# Designing a minibinder against Eremothecium AGR386Cp

The chosen site on AGR386Cp from Eremothecium posed a problem of mixed chemistry. Its strands and loops placed aliphatic side chains close to histidines and acidic residues, so a binder had to cover greasy surface while accommodating polar groups and charge nearby. All structures and binding outcomes described here were computed, and none was measured in an experiment.

Target sequence: MSESSYIITLKKGADLAKVRESIEQIGGSILHEHSLINGLSVKLPEVTALEQIKSQHDDLIQHIEKDQEMHILDN

Starting design, a helical minibinder of 73 residues: SPEEEEEAAVPEIVRLVAEELREMKKDGMSPRMMMKVFMLMMRRFKREFKSPRAFRRLHMLARRELKRILAEQ

A model of the two together, with the target as the first chain:
């Protein structure tokens, strides 16, 4: 289970297509494009892919939320 | 007035939020991710609305839609 899901919210007016293309280029996939918040829900193959997107689009990204469970019994 | 226009727009905005939530579910997003996206939508609307009353109504109605959509099989 190496893929992780994220919600990437872009700054108001930021070019969503630019970030989408970068995600697809590194092997990620787009789950949904959220027009009401100018955001993307994505799956990325590994955590280094997320850091690449953050570094490349720092000027466009407002917030990144990881889809992460709270586990009481995580064994 | 801008506040009255916001109040009048609430039903359409609720419909748009509900449509987006249904598309997210259709696209296979988990309930947890959908709730996180919903929270982000509400934060954005709260910042953008001039009328606190209009926003509270929007939030209440949209939250009911979220619960209904999440409960569907």
């Amino acid at each position: 289970m190496s893929e992780s899901s994220y919600i990437i919210t872009l700054k108001k007016g930021a070019d969503l297509a630019k970030v989408r293309e970068s995600i697809e280029q590194i092997g990620g996939s787009i789950l949904h494009e959220h027009s009401l918040i100018n955001g993307l829900s994505v799956k990325l193959p590994e955590v280094t892919a997320l850091e690449q997107i953050k570094s490349q689009h720092d000027d466009l990204i407002q917030h990144i939320e990881k889809d992460q469970e709270m586990h009481i019994l995580d064994n | 007035s801008p506040e009255e226009e916001e109040e009048a727009a609430v039903p359409e905005i609720v419909r748009l939020v509900a449509e987006e939530l249904r598309e997210m579910k259709k696209d296979g997003m988990s309930p947890r991710m959908m709730m996180k996206v919903f929270m982000l939508m509400m934060r954005r609307f709260k910042r953008e609305f001039k009328s606190p009353r209009a926003f509270r109504r929007l939030h209440m109605l949209a939250r009911r839609e979220l619960k209904r959509i999440l409960a569907e099989q």

Every mutation was made in the binder. Each variant was built from, and compared with, the best design at that point, called the parent sequence.

## R44Q

Binder Arg44, in helix 2, lay against target Ile37 and hydrogen-bonded to its backbone. The model's output for R44Q was essentially unaltered binding, so the parent sequence stayed. Gln44 lost the hydrogen bond and only grazed target Leu36 and Ile37, which suggested that the arginine's interactions contributed little.

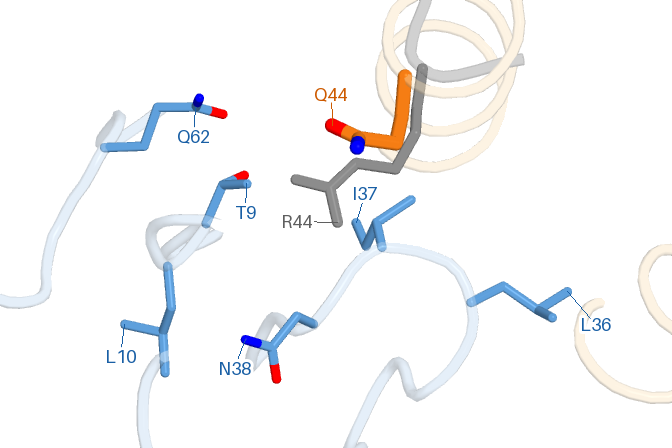
R44Q near target Leu36, Ile37 and Gln62, with the old side chain in gray, the new one in orange and target residues in blue. In every panel, a dashed line is a polar contact in that particular model; the discussion ignores those that don't recur across predictions.

## E20S

Binder Glu20, in helix 1, rested on target Leu36. The predicted verdict on E20S was an equivalent binder, and it was not adopted. Ser20 made only glancing contact with target His32 and Leu36. Elsewhere, binder Arg44 gained a hydrogen bond to target Gln62, while binder Arg32 lost its packing with target Gln68 and Glu69 and its salt bridge to the latter. The long glutamate appeared dispensable.

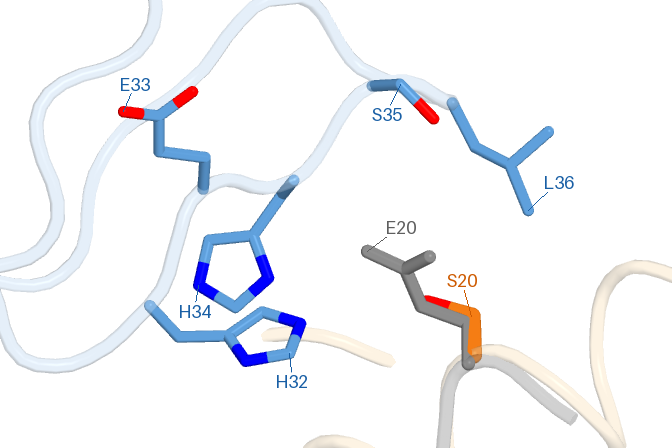
E20S beside the target stretch from His32 to Leu36.

## A62S

Binder Ala62, in helix 3, had no lasting contact with the target. The A62S variant was predicted to be a comparable hit to the parent sequence, which was retained. Ser62 also stayed clear of the target, the likely reason that a hydroxyl here mattered so little.

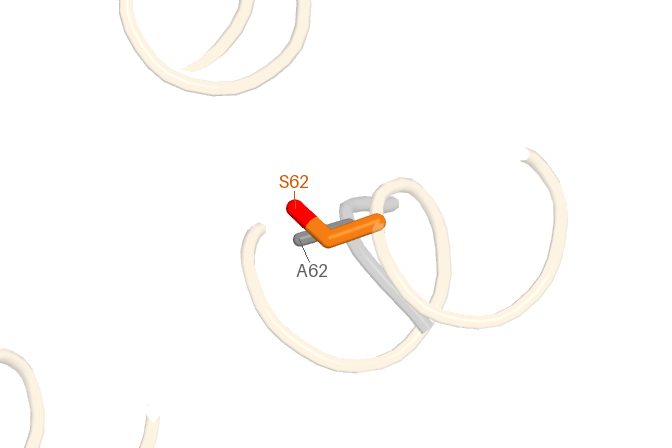
A62S, with no target residue near enough to be drawn.

## M41K

Binder Met41, in helix 2, covered target Leu36 and Ile37. With M41K introduced, binding was expected to weaken sharply, and the mutation was dropped. The model could not place this variant reliably. Lysine resembles methionine in length but ends in a charge, which was probably costly to strip of water against aliphatic side chains.

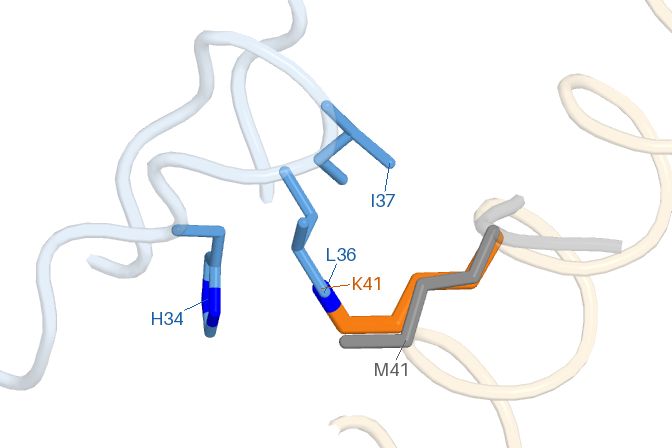
M41K beside target His34, Leu36 and Ile37.

## E20D

Binder Glu20, still resting on target Leu36, was next shortened by one methylene. For E20D the model returned improved binding, and this variant became the parent sequence. Asp20 hydrogen-bonded to target His32. The shorter arm probably held the carboxylate where the imidazole could use it. Shortening alone seemed insufficient, since serine had brought no gain.

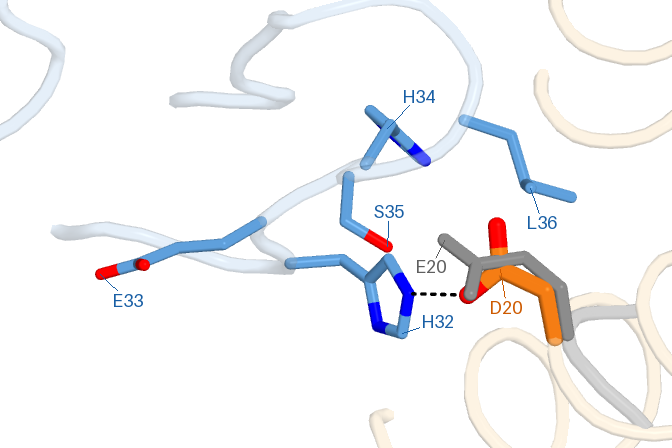
E20D with target His32, His34 and Leu36.

## D20T + M24Q + M33L + R47Q

In helix 1, binder Asp20 hydrogen-bonded to target His32, and binder Met24 lay across target His32 and His34. In helix 2, Met33 contacted target Ser5, Leu31 and Asp67, while Arg47 brushed target Gln62. The computed verdict on the combination was an impaired binder, and it was set aside.

Thr20 lay on target Leu36, Gln24 only skimmed target His34, Leu33 met target Ile7, and Gln47 hydrogen-bonded to target Gln62. Binder Asp27 also lost its hydrogen bond to target His32. A looser hold on the histidines was a plausible cause, though no single mutation could be blamed.

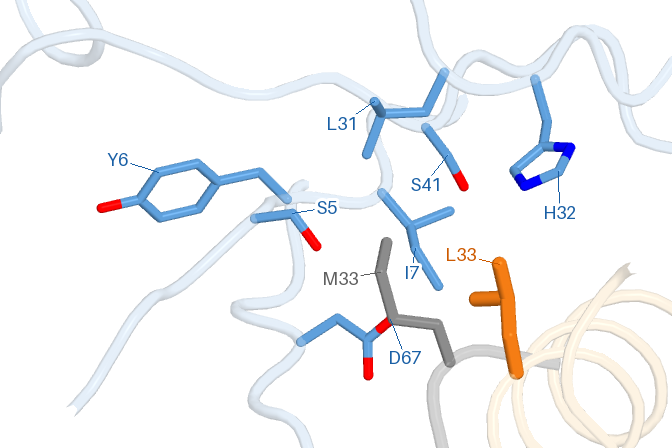
M33L among target Ser5, Ile7, Leu31 and Asp67.

## V37A

Binder Val37, in helix 2, sat against target Ile7 and His34. The V37A variant was modelled as a stronger hit and became the parent sequence. Ala37 only lightly touched target Ile7, His34 and Ile37. Binder Met33 traded target Leu31 for Tyr6, and binder Lys36 gained a salt bridge to target Glu65 while losing a backbone hydrogen bond to target Lys66. A salt bridge between binder Glu48 and target Lys12 also disappeared. The branched valine may have been too bulky, with alanine letting the helix settle more comfortably.

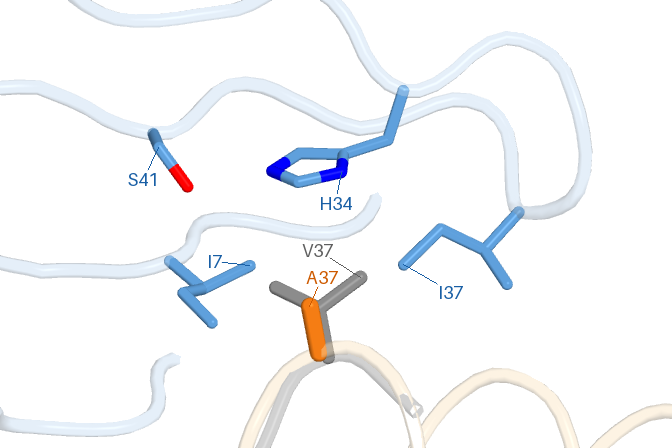
V37A facing target Ile7, His34 and Ile37.

## P11E + D27E + R44Y + R57K

Binder Pro11 in helix 1 and Arg57 in helix 3 had no persistent target contacts. Binder Asp27, in helix 1, hydrogen-bonded to target His32. Binder Arg44 lay on target Ile37, hydrogen-bonding to its backbone and to target Gln62. With these mutations together, binding was predicted to improve, and all four were carried forward.

Glu27 kept the hydrogen bond to target His32 and also leaned on its ring. Tyr44 covered target Ile37 without the arginine's hydrogen bonds, while Glu11 and Lys57 stayed off the target. Binder Asp20 added packing with target His32 and a hydrogen bond to target His34. Closer engagement of the histidines may have helped, but the credit could not be divided among the mutations.

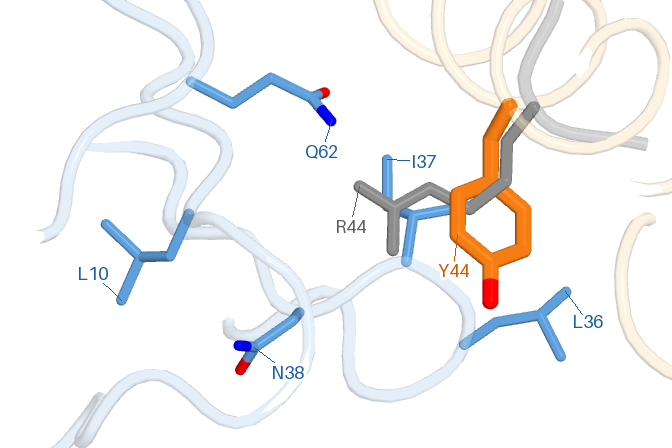
R44Y near target Leu36, Ile37 and Gln62.

## L16W + V17Q + D20T + L40R

In helix 1, binder Leu16 contacted target Leu36, binder Val17 grazed it, and binder Asp20 hydrogen-bonded to target His32 and His34. Leu40, in helix 2, lay against target Ile7 and Glu65. The model's output was severely impaired binding, so the parent sequence stood. No dependable complex emerged. Added bulk, a charge beside target Ile7 and removal of the aspartate were all possible causes, and this variant could not separate them.

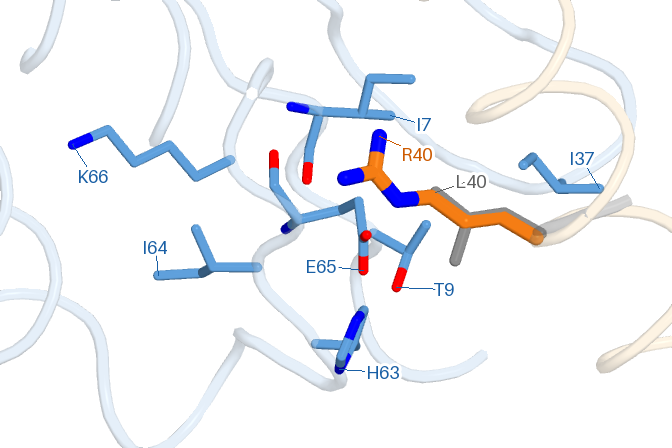
L40R near target Ile7, Ile37 and Glu65, with the variant laid onto the pose of the parent sequence.

## M33E

Binder Met33 now lay against target Ser5, Ile7 and Asp67. The predicted verdict on M33E was a greatly impaired binder, and it was rejected. Glu33 hydrogen-bonded to target Ser5 but brought its negative charge close to target Asp67. Repulsion, together with lost nonpolar cover for target Ile7, probably outweighed the new bond.

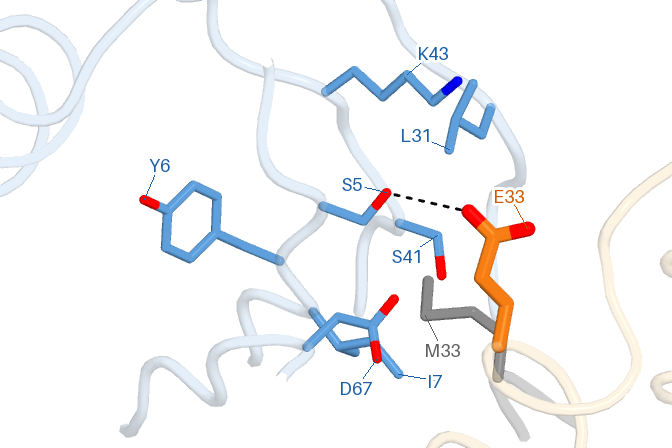
M33E among target Ser5, Ile7 and Asp67.

## A37I

Binder Ala37 made only slight contact with target Ile7 and His34. The A37I variant was computed to be a much weaker hit than the parent sequence and was discarded. The isoleucine did fill the space against both residues, but binder Asp20 and Glu27 lost their packing with target His32, and Asp20 its hydrogen bond to target His34. As with valine, a branched side chain seemed too large here, perhaps propping the binder away from the histidines.

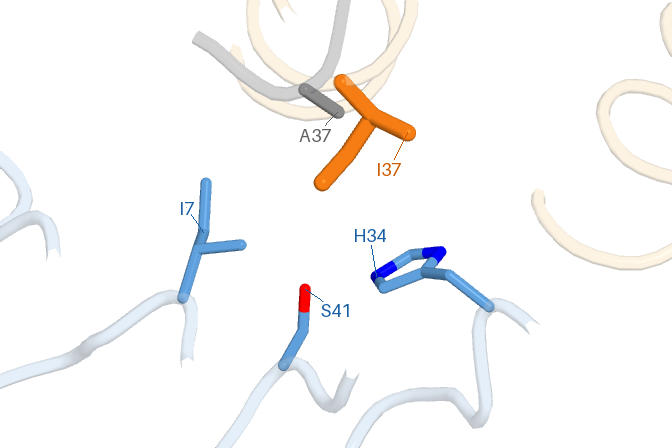
A37I against target Ile7 and His34.

## M33D

Binder Met33, lying on target Ser5, Ile7 and Asp67, was next replaced with aspartate. With M33D introduced, binding was expected to fall steeply, and the methionine was kept. The binder shifted on the target, with Asp33 touching target Leu31 and forming a salt bridge to target Lys43. Binder Asp20 and Glu27 no longer lay against target His32. Taken with M33E, this suggested that a carboxylate was a poor substitute for the neutral methionine, even when it found a partner.

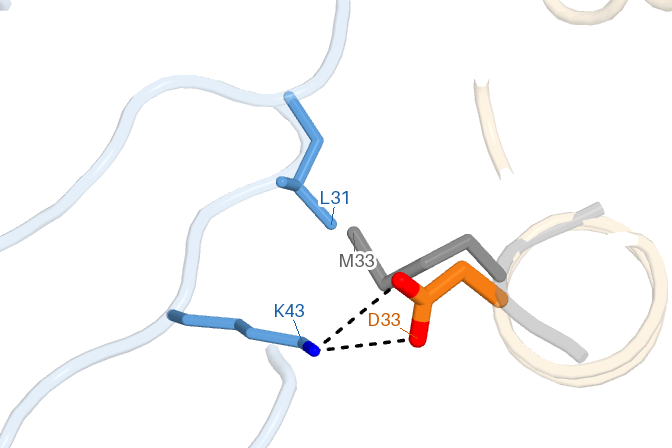
M33D with target Leu31 and Lys43, with the old binder laid onto the new pose.

## L16T + R32E + K36V + A37G

Binder Leu16 contacted target Leu36, and binder Ala37 skimmed target Ile7 and His34. In helix 2, Arg32 lay along target Asp67 to Glu69, with a salt bridge to Asp67. Binder Lys36 lay along target Glu65 to Asp67, forming a salt bridge to Glu65 and a hydrogen bond to the backbone of target Gln68. For this set the model returned far poorer binding, and none of it was kept.

The binder's position could not be predicted with confidence. Reversing one positive charge and removing another opposite an acidic stretch was a likely cause, though glycine may also have destabilized the helix and threonine offered less nonpolar surface.

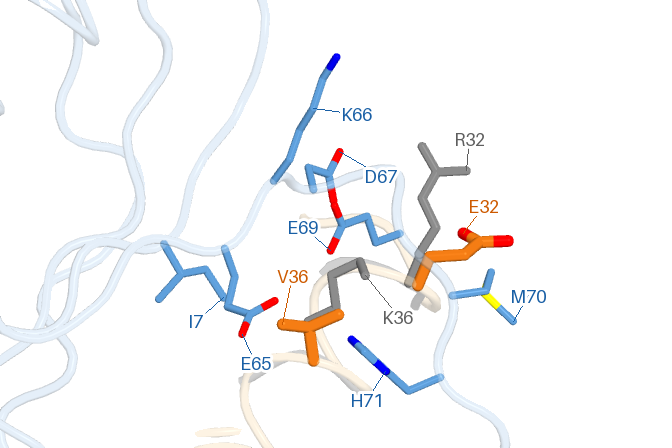
K36V and R32E opposite target Glu65, Asp67 and Glu69.

## L40Y

Binder Leu40 rested on target Ile7 and Glu65. The computed verdict on L40Y was a much poorer binder, leaving the parent sequence in place. Tyr40 contacted and hydrogen-bonded to target His63 and Glu65 but no longer covered target Ile7. Binder Met39 also lost contact with target Glu65. The new polar bonds apparently did not repay the loss of a compact aliphatic fit.

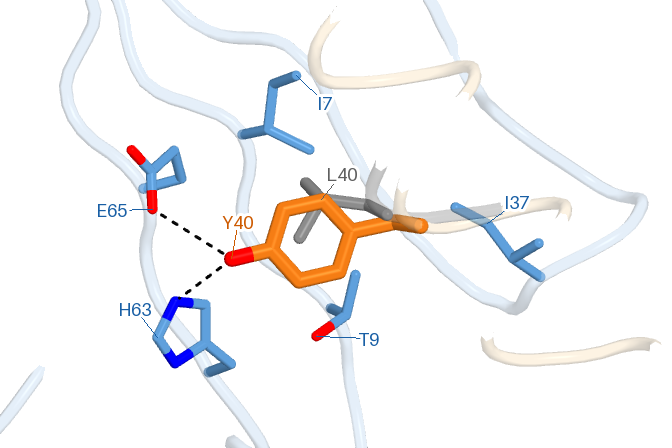
L40Y near target Ile7, His63 and Glu65.

## L16M + A37T + R43L + Y44M

Binder Leu16 touched target Leu36. In helix 2, Ala37 grazed target Ile7 and His34, Arg43 brushed target His63, and Tyr44 covered target Ile37. The combined variant was predicted to be a far weaker hit and was not adopted.

Met16 kept the contact with target Leu36, Met44 reached target Leu36 and Ile37, Thr37 pressed on target His34, and Leu43 made no lasting contact. Binder Asp20 lost its packing with target His32 and its hydrogen bond to target His34. That echoed A37I and cast suspicion on the branched threonine, though its effect was not isolated.

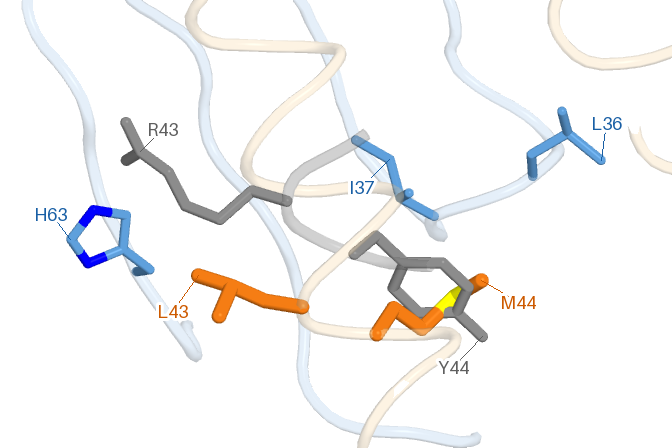
Y44M and R43L near target Leu36, Ile37 and His63.

## K36Y

Binder Lys36 ran along target Glu65 to Asp67, with its salt bridge to Glu65 and its hydrogen bond to the backbone of target Gln68. With K36Y introduced, binding was expected to weaken greatly, so the lysine stayed. Tyr36 lay on target Ile7 and Glu65 and hydrogen-bonded to the glutamate, while binder Asp20 lost its bond to target His34. A rigid, neutral ring probably could not replace a flexible cation beside this acidic stretch.

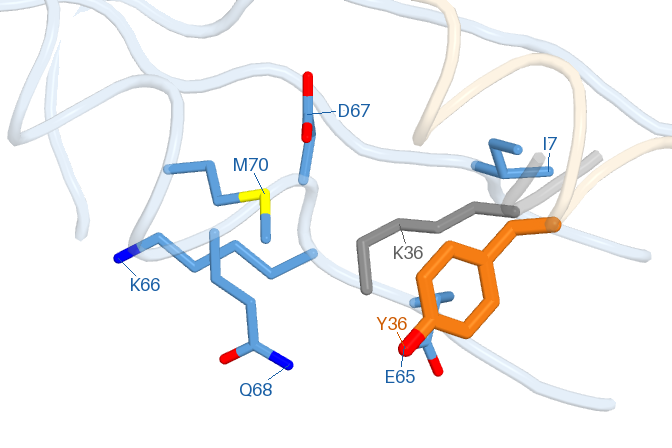
K36Y near target Ile7, Glu65, Asp67 and Gln68.

## D20T + E23T + M24L + A37S

In helix 1, binder Asp20 and Met24 engaged target His32 and His34, and binder Glu23 grazed target His32. Binder Ala37 lightly touched target Ile7 and His34. The model's output was drastically impaired binding, and the parent sequence was retained. No trustworthy placement was found. Every mutation altered a residue facing the histidines, so disruption there was plausible, but individual effects remained unresolved.

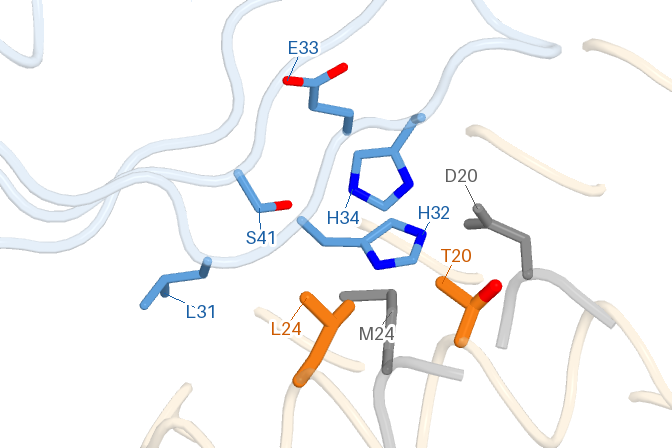
M24L and D20T beside target His32 and His34.

## The final design

The best design overall carried P11E + E20D + D27E + V37A + R44Y + R57K. It was predicted to bind far better than the starting design, with a confidently modelled interface.

Final sequence: SPEEEEEAAVEEIVRLVAEDLREMKKEGMSPRMMMKAFMLMMRYFKREFKSPRAFRKLHMLARRELKRILAEQ

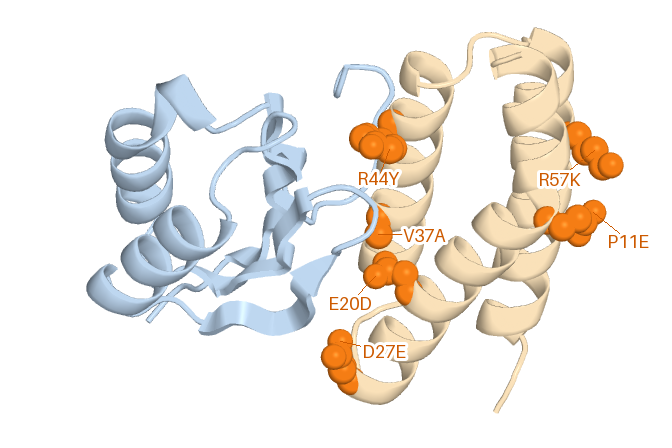
The final complex, with the target in pale blue, the binder in pale orange and side chains that differ from the start as orange spheres.

## What the predictions favored at this site

At target His32 and His34, the predictions favored a short carboxylate at binder position 20, accompanied in the final design by Met24, Glu27 and Met29. Opposite the acidic stretch from target Glu65 to Glu69, they favored a flexible cation, Lys36. Binder Arg32 supplied another, though it was never changed alone.

Over the target's aliphatic residues, the preferred binder side chains were nonpolar: Met33 and Leu40 on target Ile7, and Met41 on target Ile37. Binder Tyr44 added cover for target Ile37, as did binder Leu16 and Phe45 for target Leu36, but their separate contributions were not established. Position 37 did best with a small alanine. Glycine and serine appeared there only in combinations that fared badly.

The predictions argued against acids at binder position 33, lysine at 41, tyrosine at 36 or 40, and branched bulk at 37. New hydrogen bonds or salt bridges did not rescue predicted binding when they came at the cost of nonpolar cover or the hold on the target's histidines.